User: What chemical problem does a binder face on the helix-hairpin-helix domain-containing protein from Actinomycetes?

Advisor: The site mixes a short strand, helices and loops, with greasy side chains lying among charged ones. A binder has to cover the greasy parts while accommodating nearby acids, bases and backbone groups. Nothing here is measured: the structures and the effect of every mutation are computed.

User: The binder is a nanobody, and both chains are numbered sequentially, not by an antibody scheme.

Target: MQVRALVSHHLDRGDRFDGVKIGRPATGALIDAGYLSISDLPSDLHDLASLHGVGPAALERLADARG

Starting nanobody: DVQLVESGGGLVQAGGSLGLSCAASGTISNILRMGWYRQAPGKQREMVATSLSGGITFYADSAKGRFTISRDNAKNTVYLQMNSLKPEDTAVYYCNYVSEDSSGYLYAYWGQGTQVTVSS

A model of the two together, with the target as the first chain:
């Protein structure tokens, strides 16, 4: 019938997202959009450019970290 | 206590349509993100469609033009309308919500999954 799958995280809105240094604006934007880790991000990272605060440098660093 | 209940899966012929729904029991405050994911046997789970609280939506390339995510906030329900289905859409489909509490903790909720099978 019903399955709970509850995972809670207190995410620091510093300059690192999931260990990757992308700067405070990008980090905050991803957390505020509900992303908990790099594995949660869209497969096409260009989608994230529509989020205010996520610039080209942040996207490049995320792409490098994800491979 | 919140539970996600999925429905709408089943067997459908290629070219057909199927509508999925996922209802959240109880109250979830400050929903940041809702989404649909799928996982076929032997493959990694992949995002299909995502809806952010600000109204921004994302779709996997494989879903663009065929699938539509929508929601009814009054019913705490998210939907995925799937059209022009192909055998490669066969997978278990999962709904996912992410919320934030007043202390800044993010919570991820997952449904148990509903099987979608598209025959050729």

What does Tyr107 to Leu do, in the binder's CDR3 loop?

Advisor: Predicted affinity is essentially unchanged. The tyrosine lies against target Leu6 and Ser8, whereas leucine only grazes Val7, so the ring seems dispensable. The starting nanobody remains the best design so far.

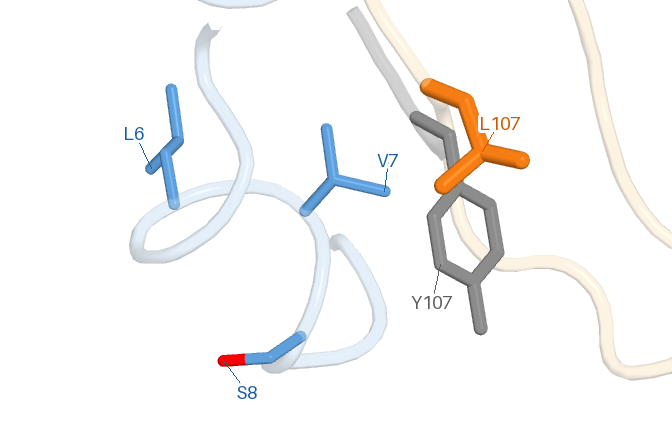
Tyr107 to Leu beside target Leu6, Val7 and Ser8, with the old side chain gray, the new one orange and target residues blue. Dashes in these pictures mark polar contacts in a single prediction; the text goes by what most predictions agree on, which may be fewer bonds.

User: And Phe58 to Asn, in CDR2?

Advisor: Predicted affinity decreases sharply. The phenylalanine rests on target Pro42, Asp47 and Leu48, and the mutant has no reliably predicted placement. A small polar amide probably cannot replace a broad ring over proline and leucine, so Phe58 stays.

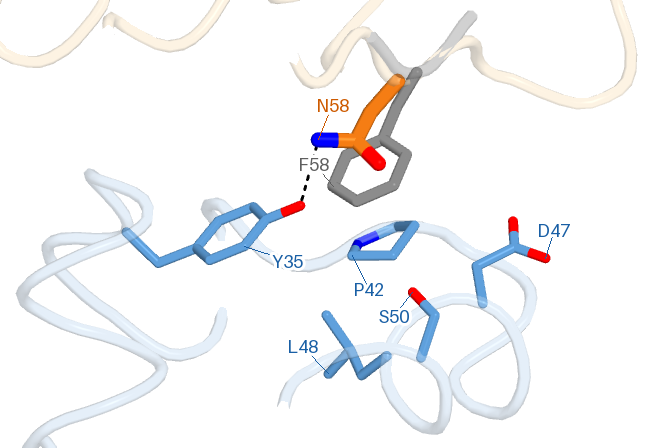
Phe58 to Asn near target Pro42, Asp47 and Leu48.

User: What about Leu32 to Tyr and Arg33 to Ser in CDR1, with Leu52 to Val in CDR2?

Advisor: The calculation strongly disfavors this mutant, and it is dropped. Originally, binder Leu32 touches target Gly34, binder Leu52 touches target Ala33, and binder Arg33 hydrogen-bonds to the Gly34 backbone while leaning on Tyr35. Serine and valine shorten the reach and tyrosine adds bulk, but with the new pose uncertain, no single mutation can be blamed.

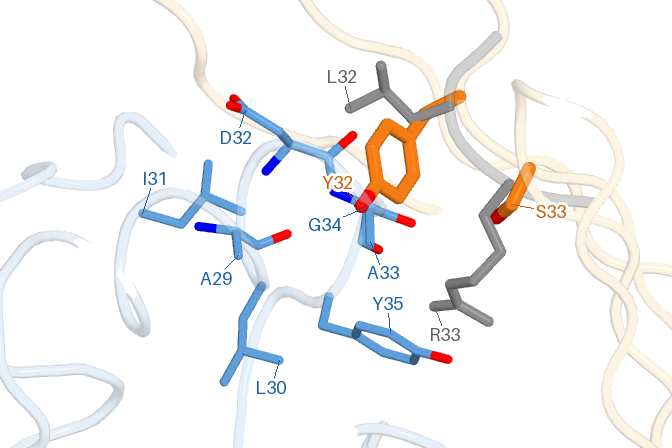
Leu32 to Tyr and Arg33 to Ser, laid onto the earlier pose near target Ala33, Gly34 and Tyr35.

User: How does Arg33 to Gly fare with Val98 to Ile, in CDR3?

Advisor: The modelled interaction gets much weaker, with no dependable pose, so neither is kept. Glycine removes the side chain that bonds to target Gly34. Binder Val98 sits against target Gly34 and Leu36, where an extra carbon might crowd the fit. Either could be responsible.

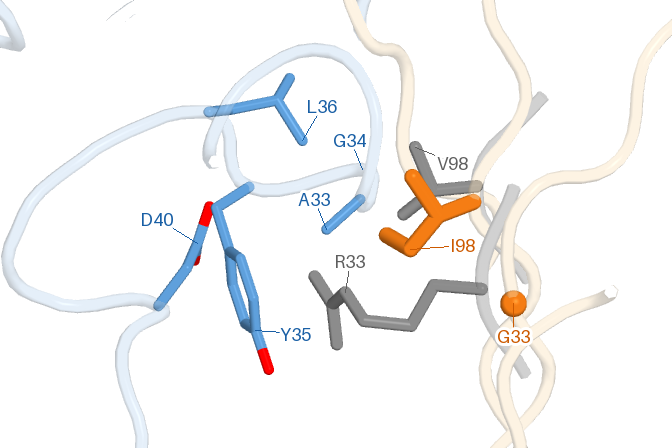
Arg33 to Gly and Val98 to Ile, superimposed on the earlier pose by target Gly34, Tyr35 and Leu36.

User: Suppose the binder takes Leu32 to Ile, Phe58 to Leu and Ala108 to Asp.

Advisor: That is predicted to diminish binding greatly, and it is set aside. Binder Ala108, in CDR3, makes a backbone hydrogen bond with target Val7, and aspartate would bring a charge beside that pairing. Isoleucine moves a branch near target Gly34, and leucine offers target Pro42 less surface than the ring does. Without a trustworthy pose, these remain possibilities.

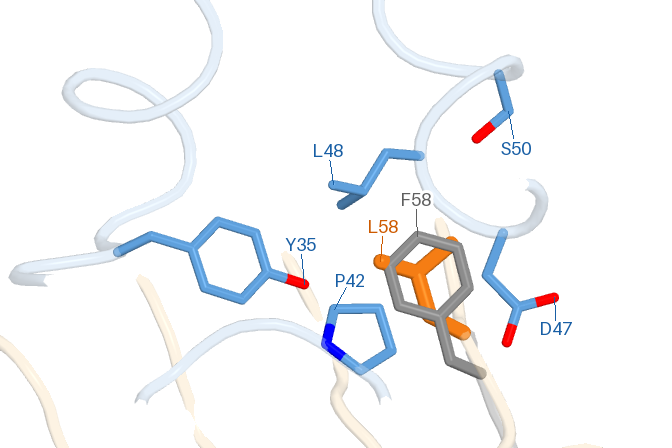
Phe58 to Leu near target Pro42, Asp47 and Leu48.

User: What happens with Gly104 to Tyr and Tyr107 to Trp, both in CDR3?

Advisor: The calculation is about indifferent. Binder Gly104 only skims target His9, His10 and Leu11, while Tyr104 forms a backbone hydrogen bond with Leu11. Trp107 keeps target Ser8 but loses Leu6, and binder Leu106 trades target Ile31 for Leu11. Gains and losses may cancel, and the starting design stands.

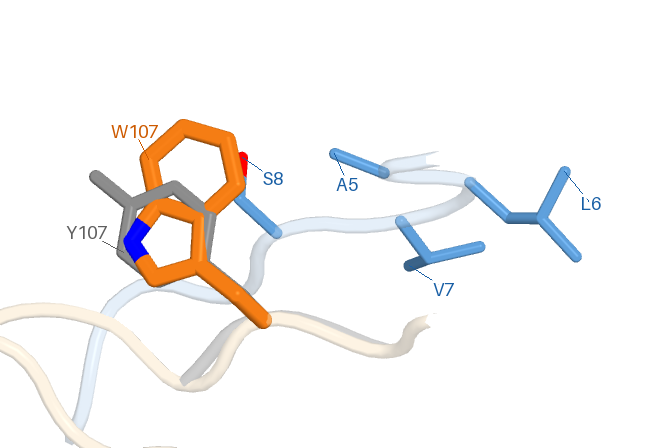
Tyr107 to Trp alongside target Leu6, Val7 and Ser8.

User: And Arg33 to Lys with Phe58 to Met?

Advisor: Predicted affinity decreases, so both are discarded. Lysine keeps the charge but lacks the flat, hydrogen-bonding guanidinium that arginine brings to target Gly34 and Tyr35. Methionine is greasy but offers target Pro42 no ring. The pose is unresolved, though the result suggests that general resemblance is insufficient at one or both positions.

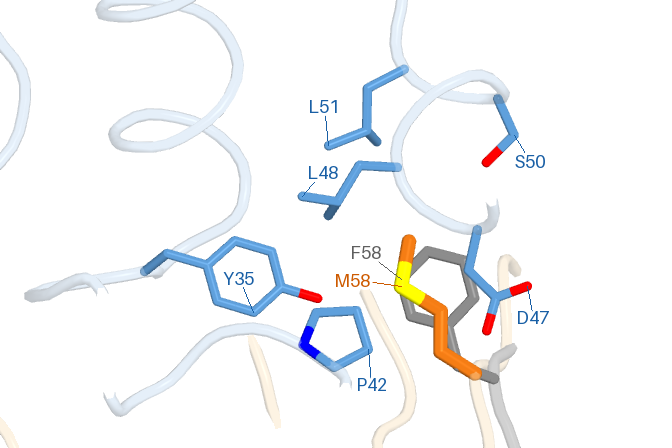
Phe58 to Met by target Pro42, Asp47 and Leu48.

User: What comes of Arg33 to Asn, Val98 to Ile and, in CDR3, Tyr109 to Gln?

Advisor: This mutant is heavily disfavored by the calculation and goes no further. Asparagine may be too short to reach target Gly34, and glutamine replaces a ring lying on target Leu6 with a polar group. No convincing pose emerges, and since Ile98 again accompanies the loss of Arg33, its own effect is unknown.

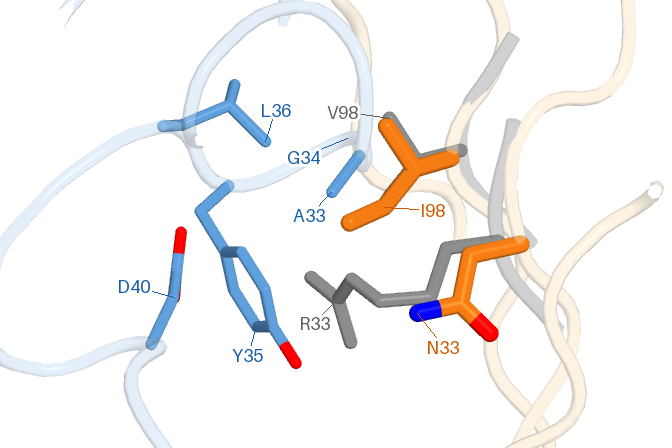
Arg33 to Asn and Val98 to Ile, overlaid on the earlier pose near target Gly34, Tyr35 and Leu36.

User: How about Arg33 to Asp, Gly104 to Leu and, in CDR2, Tyr59 to Lys?

Advisor: The modelled interaction becomes far weaker, and none is retained. Aspartate cannot ordinarily donate a hydrogen bond to the backbone of target Gly34. Binder Tyr59 only brushes target Asp47, and position 104 has already accepted a large side chain. That makes Asp33 the likeliest cause, although the mutant cannot be placed with confidence.

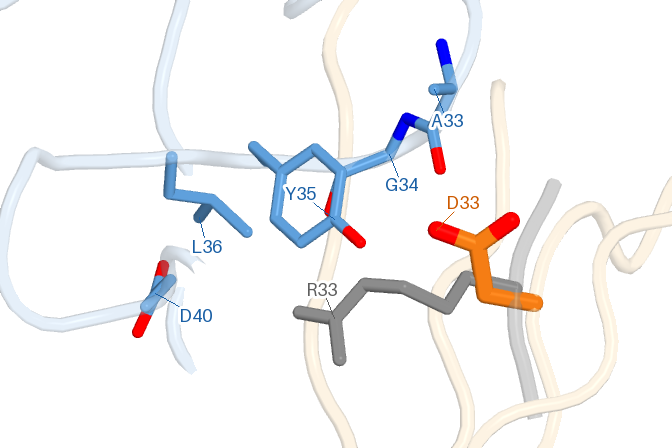
Arg33 to Asp, set onto the earlier pose beside target Gly34, Tyr35 and Asp40.

User: And Arg33 to Asn paired with Phe58 to Val?

Advisor: Predicted affinity decreases steeply, and the starting nanobody is still the best design so far. Both side chains shrink, one facing target Gly34 and Tyr35, the other facing Pro42 and Leu48. The binding geometry becomes uncertain, plausibly because both patches lose support together.

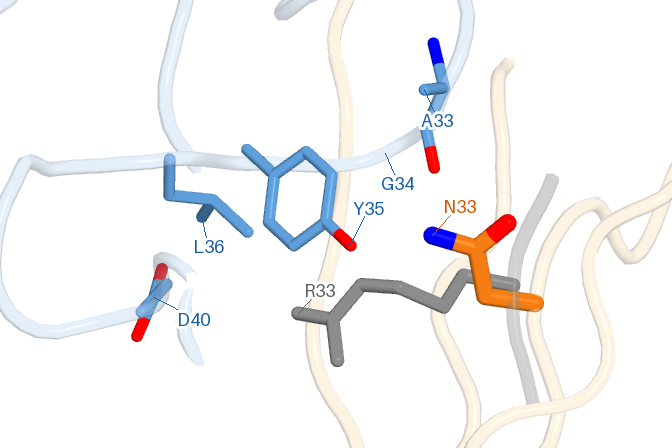
Arg33 to Asn, mapped onto the earlier pose near target Gly34 and Tyr35.

User: What does Leu32 to Lys do with Ile56 to Leu, in CDR2?

Advisor: The modelled interaction stays about as strong. Binder Lys32 keeps the contact with target Gly34 and also reaches target Asp32, hydrogen-bonding to its backbone. Leu56 settles against target Ser50, which isoleucine scarcely reaches, while binder Leu106 again swaps target Ile31 for Leu11. The added contacts bring no net advantage, so the pair is not adopted.

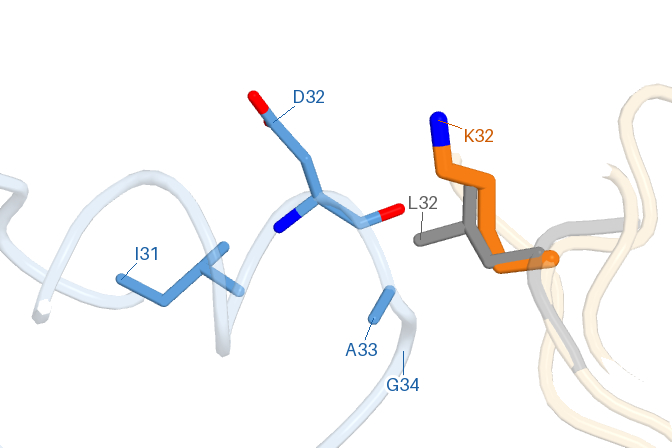
Leu32 to Lys near target Asp32, Ala33 and Gly34.

User: What about Glu100 to Arg with Tyr107 to Thr, both in CDR3?

Advisor: They are predicted to boost binding, making this the best design so far. Binder Glu100 forms a salt bridge with target Arg13 but sits near the like charge of Asp32. Arginine reverses this, pairing with Asp32 while lying near Arg13. Thr107 replaces the ring's nonpolar contacts with a hydrogen bond to target Ser8. The new charge pairing, the hydroxyl or both could account for the gain.

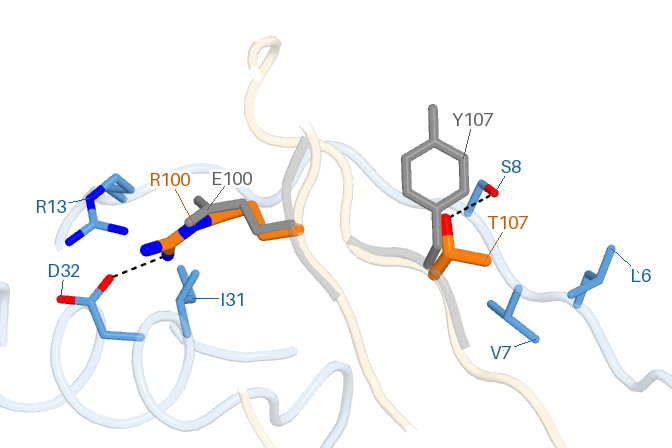
Glu100 to Arg and Tyr107 to Thr, with target Ser8, Arg13 and Asp32.

User: On that design, how do Leu32 to Tyr and, in CDR3, Ser103 to Glu fare?

Advisor: The calculation disfavors them by a wide margin, and both are rejected. Tyrosine might be too wide where binder Leu32 meets target Gly34, a spot that accepts slender lysine. Binder Ser103 only lightly touches target His10, though glutamate also changes the loop's charge. No reliable pose is available to separate these effects.

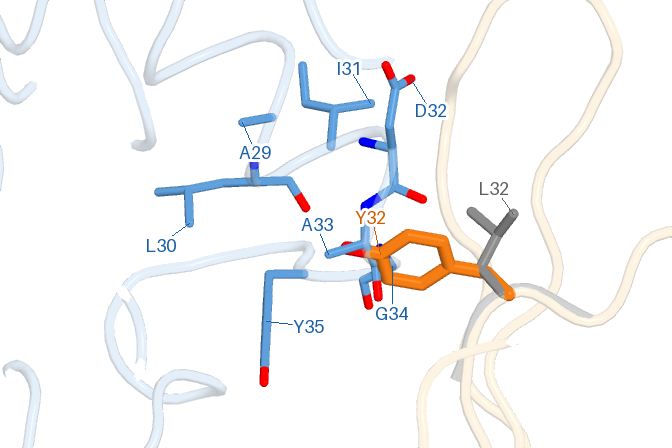
Leu32 to Tyr, laid over the earlier pose by target Asp32, Ala33 and Gly34.

User: And Ser103 to Arg alone?

Advisor: Predicted affinity increases, and Arg103 joins the best design so far. Like serine, it merely grazes target His10, although nearby binder Tyr105 gains a contact with target Ser8. The arginine's own contacts do not explain the gain; an effect on loop shape or overall charge is possible.

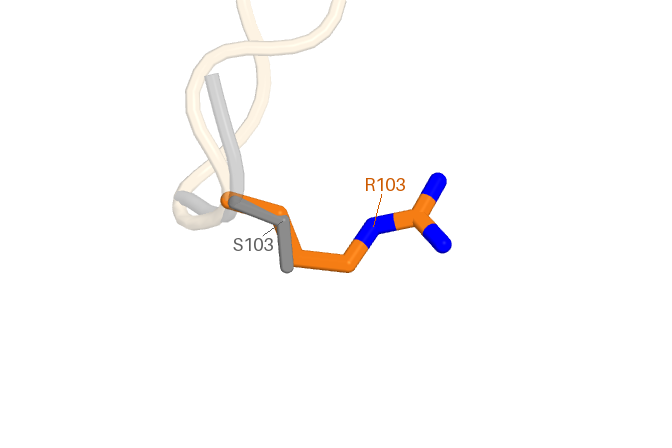
Ser103 to Arg, with no target residue close enough to be drawn.

User: What happens with Leu52 to Met and, in CDR3, Leu106 to Ile?

Advisor: Binding is predicted to diminish severely, so both leucines stay. Binder Leu106 makes a backbone hydrogen bond with target His9 and nestles against Ile31, Gly34 and Leu36. Isoleucine branches closer to the backbone and could disturb both roles, while the longer Met52 could fit poorly against target Ala33. The pose is too uncertain to say which matters.

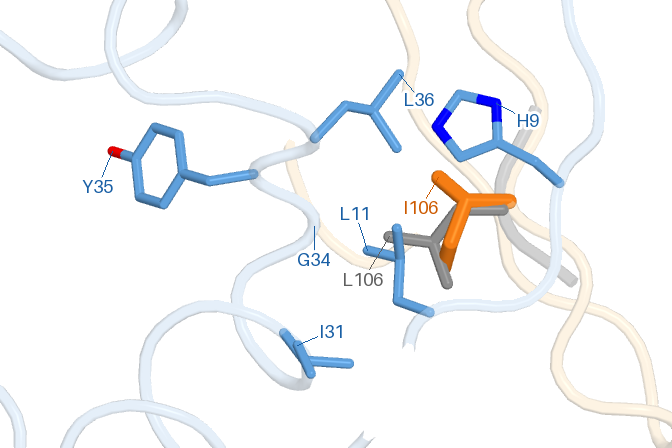
Leu106 to Ile among target His9, Ile31, Gly34 and Leu36.

User: What does Ile56 to Leu do by itself?

Advisor: Predicted affinity hardly moves. Isoleucine skims target Ser50 and Leu51, and leucine makes firmer contact with Ser50. Covering a small polar residue probably offers little, and the mutant is not carried forward.

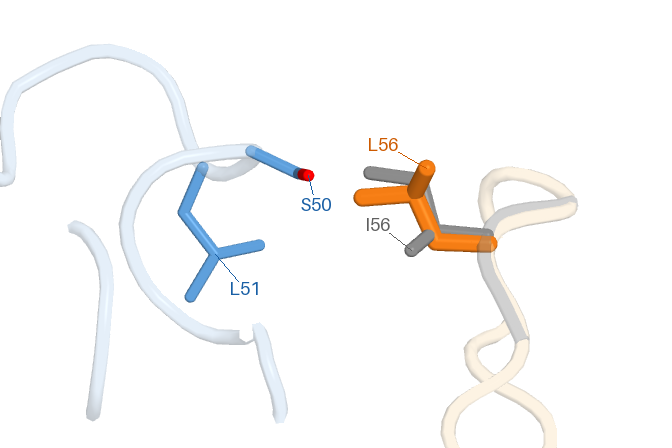
Ile56 to Leu beside target Ser50 and Leu51.

User: And Ile56 to Leu together with Ala108 to Ser and Tyr109 to Ile?

Advisor: The modelled interaction gets stronger, and all three are kept. Leu56 again meets target Ser50. By this stage binder Ala108 just brushes target Leu6, and serine adds faint contact with Val7 and Leu36. Ile109 lies against target Leu6, as tyrosine did. Since Leu56 alone is neutral, the gain presumably involves position 108 or 109, but these small contact changes do not settle why.

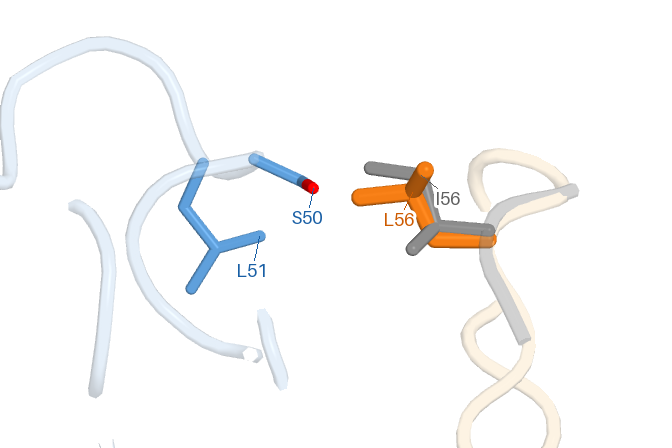
Ile56 to Leu near target Ser50 and Leu51.

User: Which design comes out best overall?

Advisor: That last mutant, whose predicted affinity is far above the starting nanobody's and whose interface is confidently modelled. It carries Ile56 to Leu, Glu100 to Arg, Ser103 to Arg, Tyr107 to Thr, Ala108 to Ser and Tyr109 to Ile.

Final nanobody: DVQLVESGGGLVQAGGSLGLSCAASGTISNILRMGWYRQAPGKQREMVATSLSGGLTFYADSAKGRFTISRDNAKNTVYLQMNSLKPEDTAVYYCNYVSRDSRGYLTSIWGQGTQVTVSS

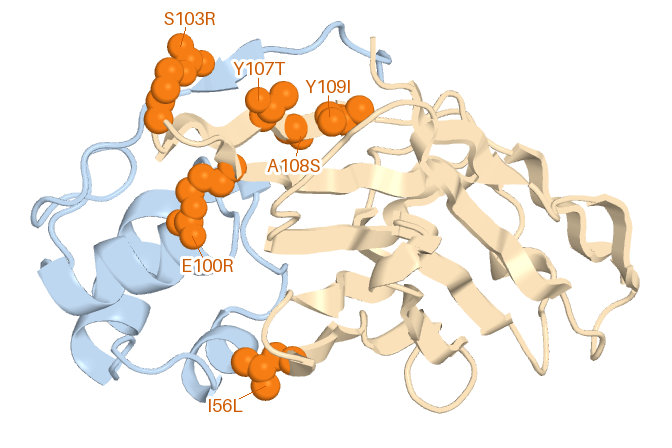
The final complex, with the target pale blue, the binder pale orange and side chains that differ from the start as orange spheres.

User: So what does this target want from a binder?

Advisor: The predictions favor preserving the cluster around target Gly34: binder Arg33 bonding to its backbone, with aliphatic Leu32, Leu52, Val98 and Leu106 alongside, and Leu106 also pairing with the backbone of target His9. They also favor aromatic Phe58 over target Pro42 and Asp47. Every mutant that replaces Arg33 or Phe58 has lower predicted affinity, although only Phe58 to Asn shows this in isolation.

CDR3 offers the most room for improvement. Arginine is favored at 103, as is the combination of Arg100 facing target Asp32 with Thr107 bonding to target Ser8. Ser108 with a compact, greasy Ile109 against target Leu6 is favored in the company of Leu56.

The predictions argue against giving up Arg33 or the ring at 58 and, less certainly, against tyrosine at 32 or altering Leu52, Val98 and Leu106. Extra bulk at 104 and 107 together brings no predicted benefit.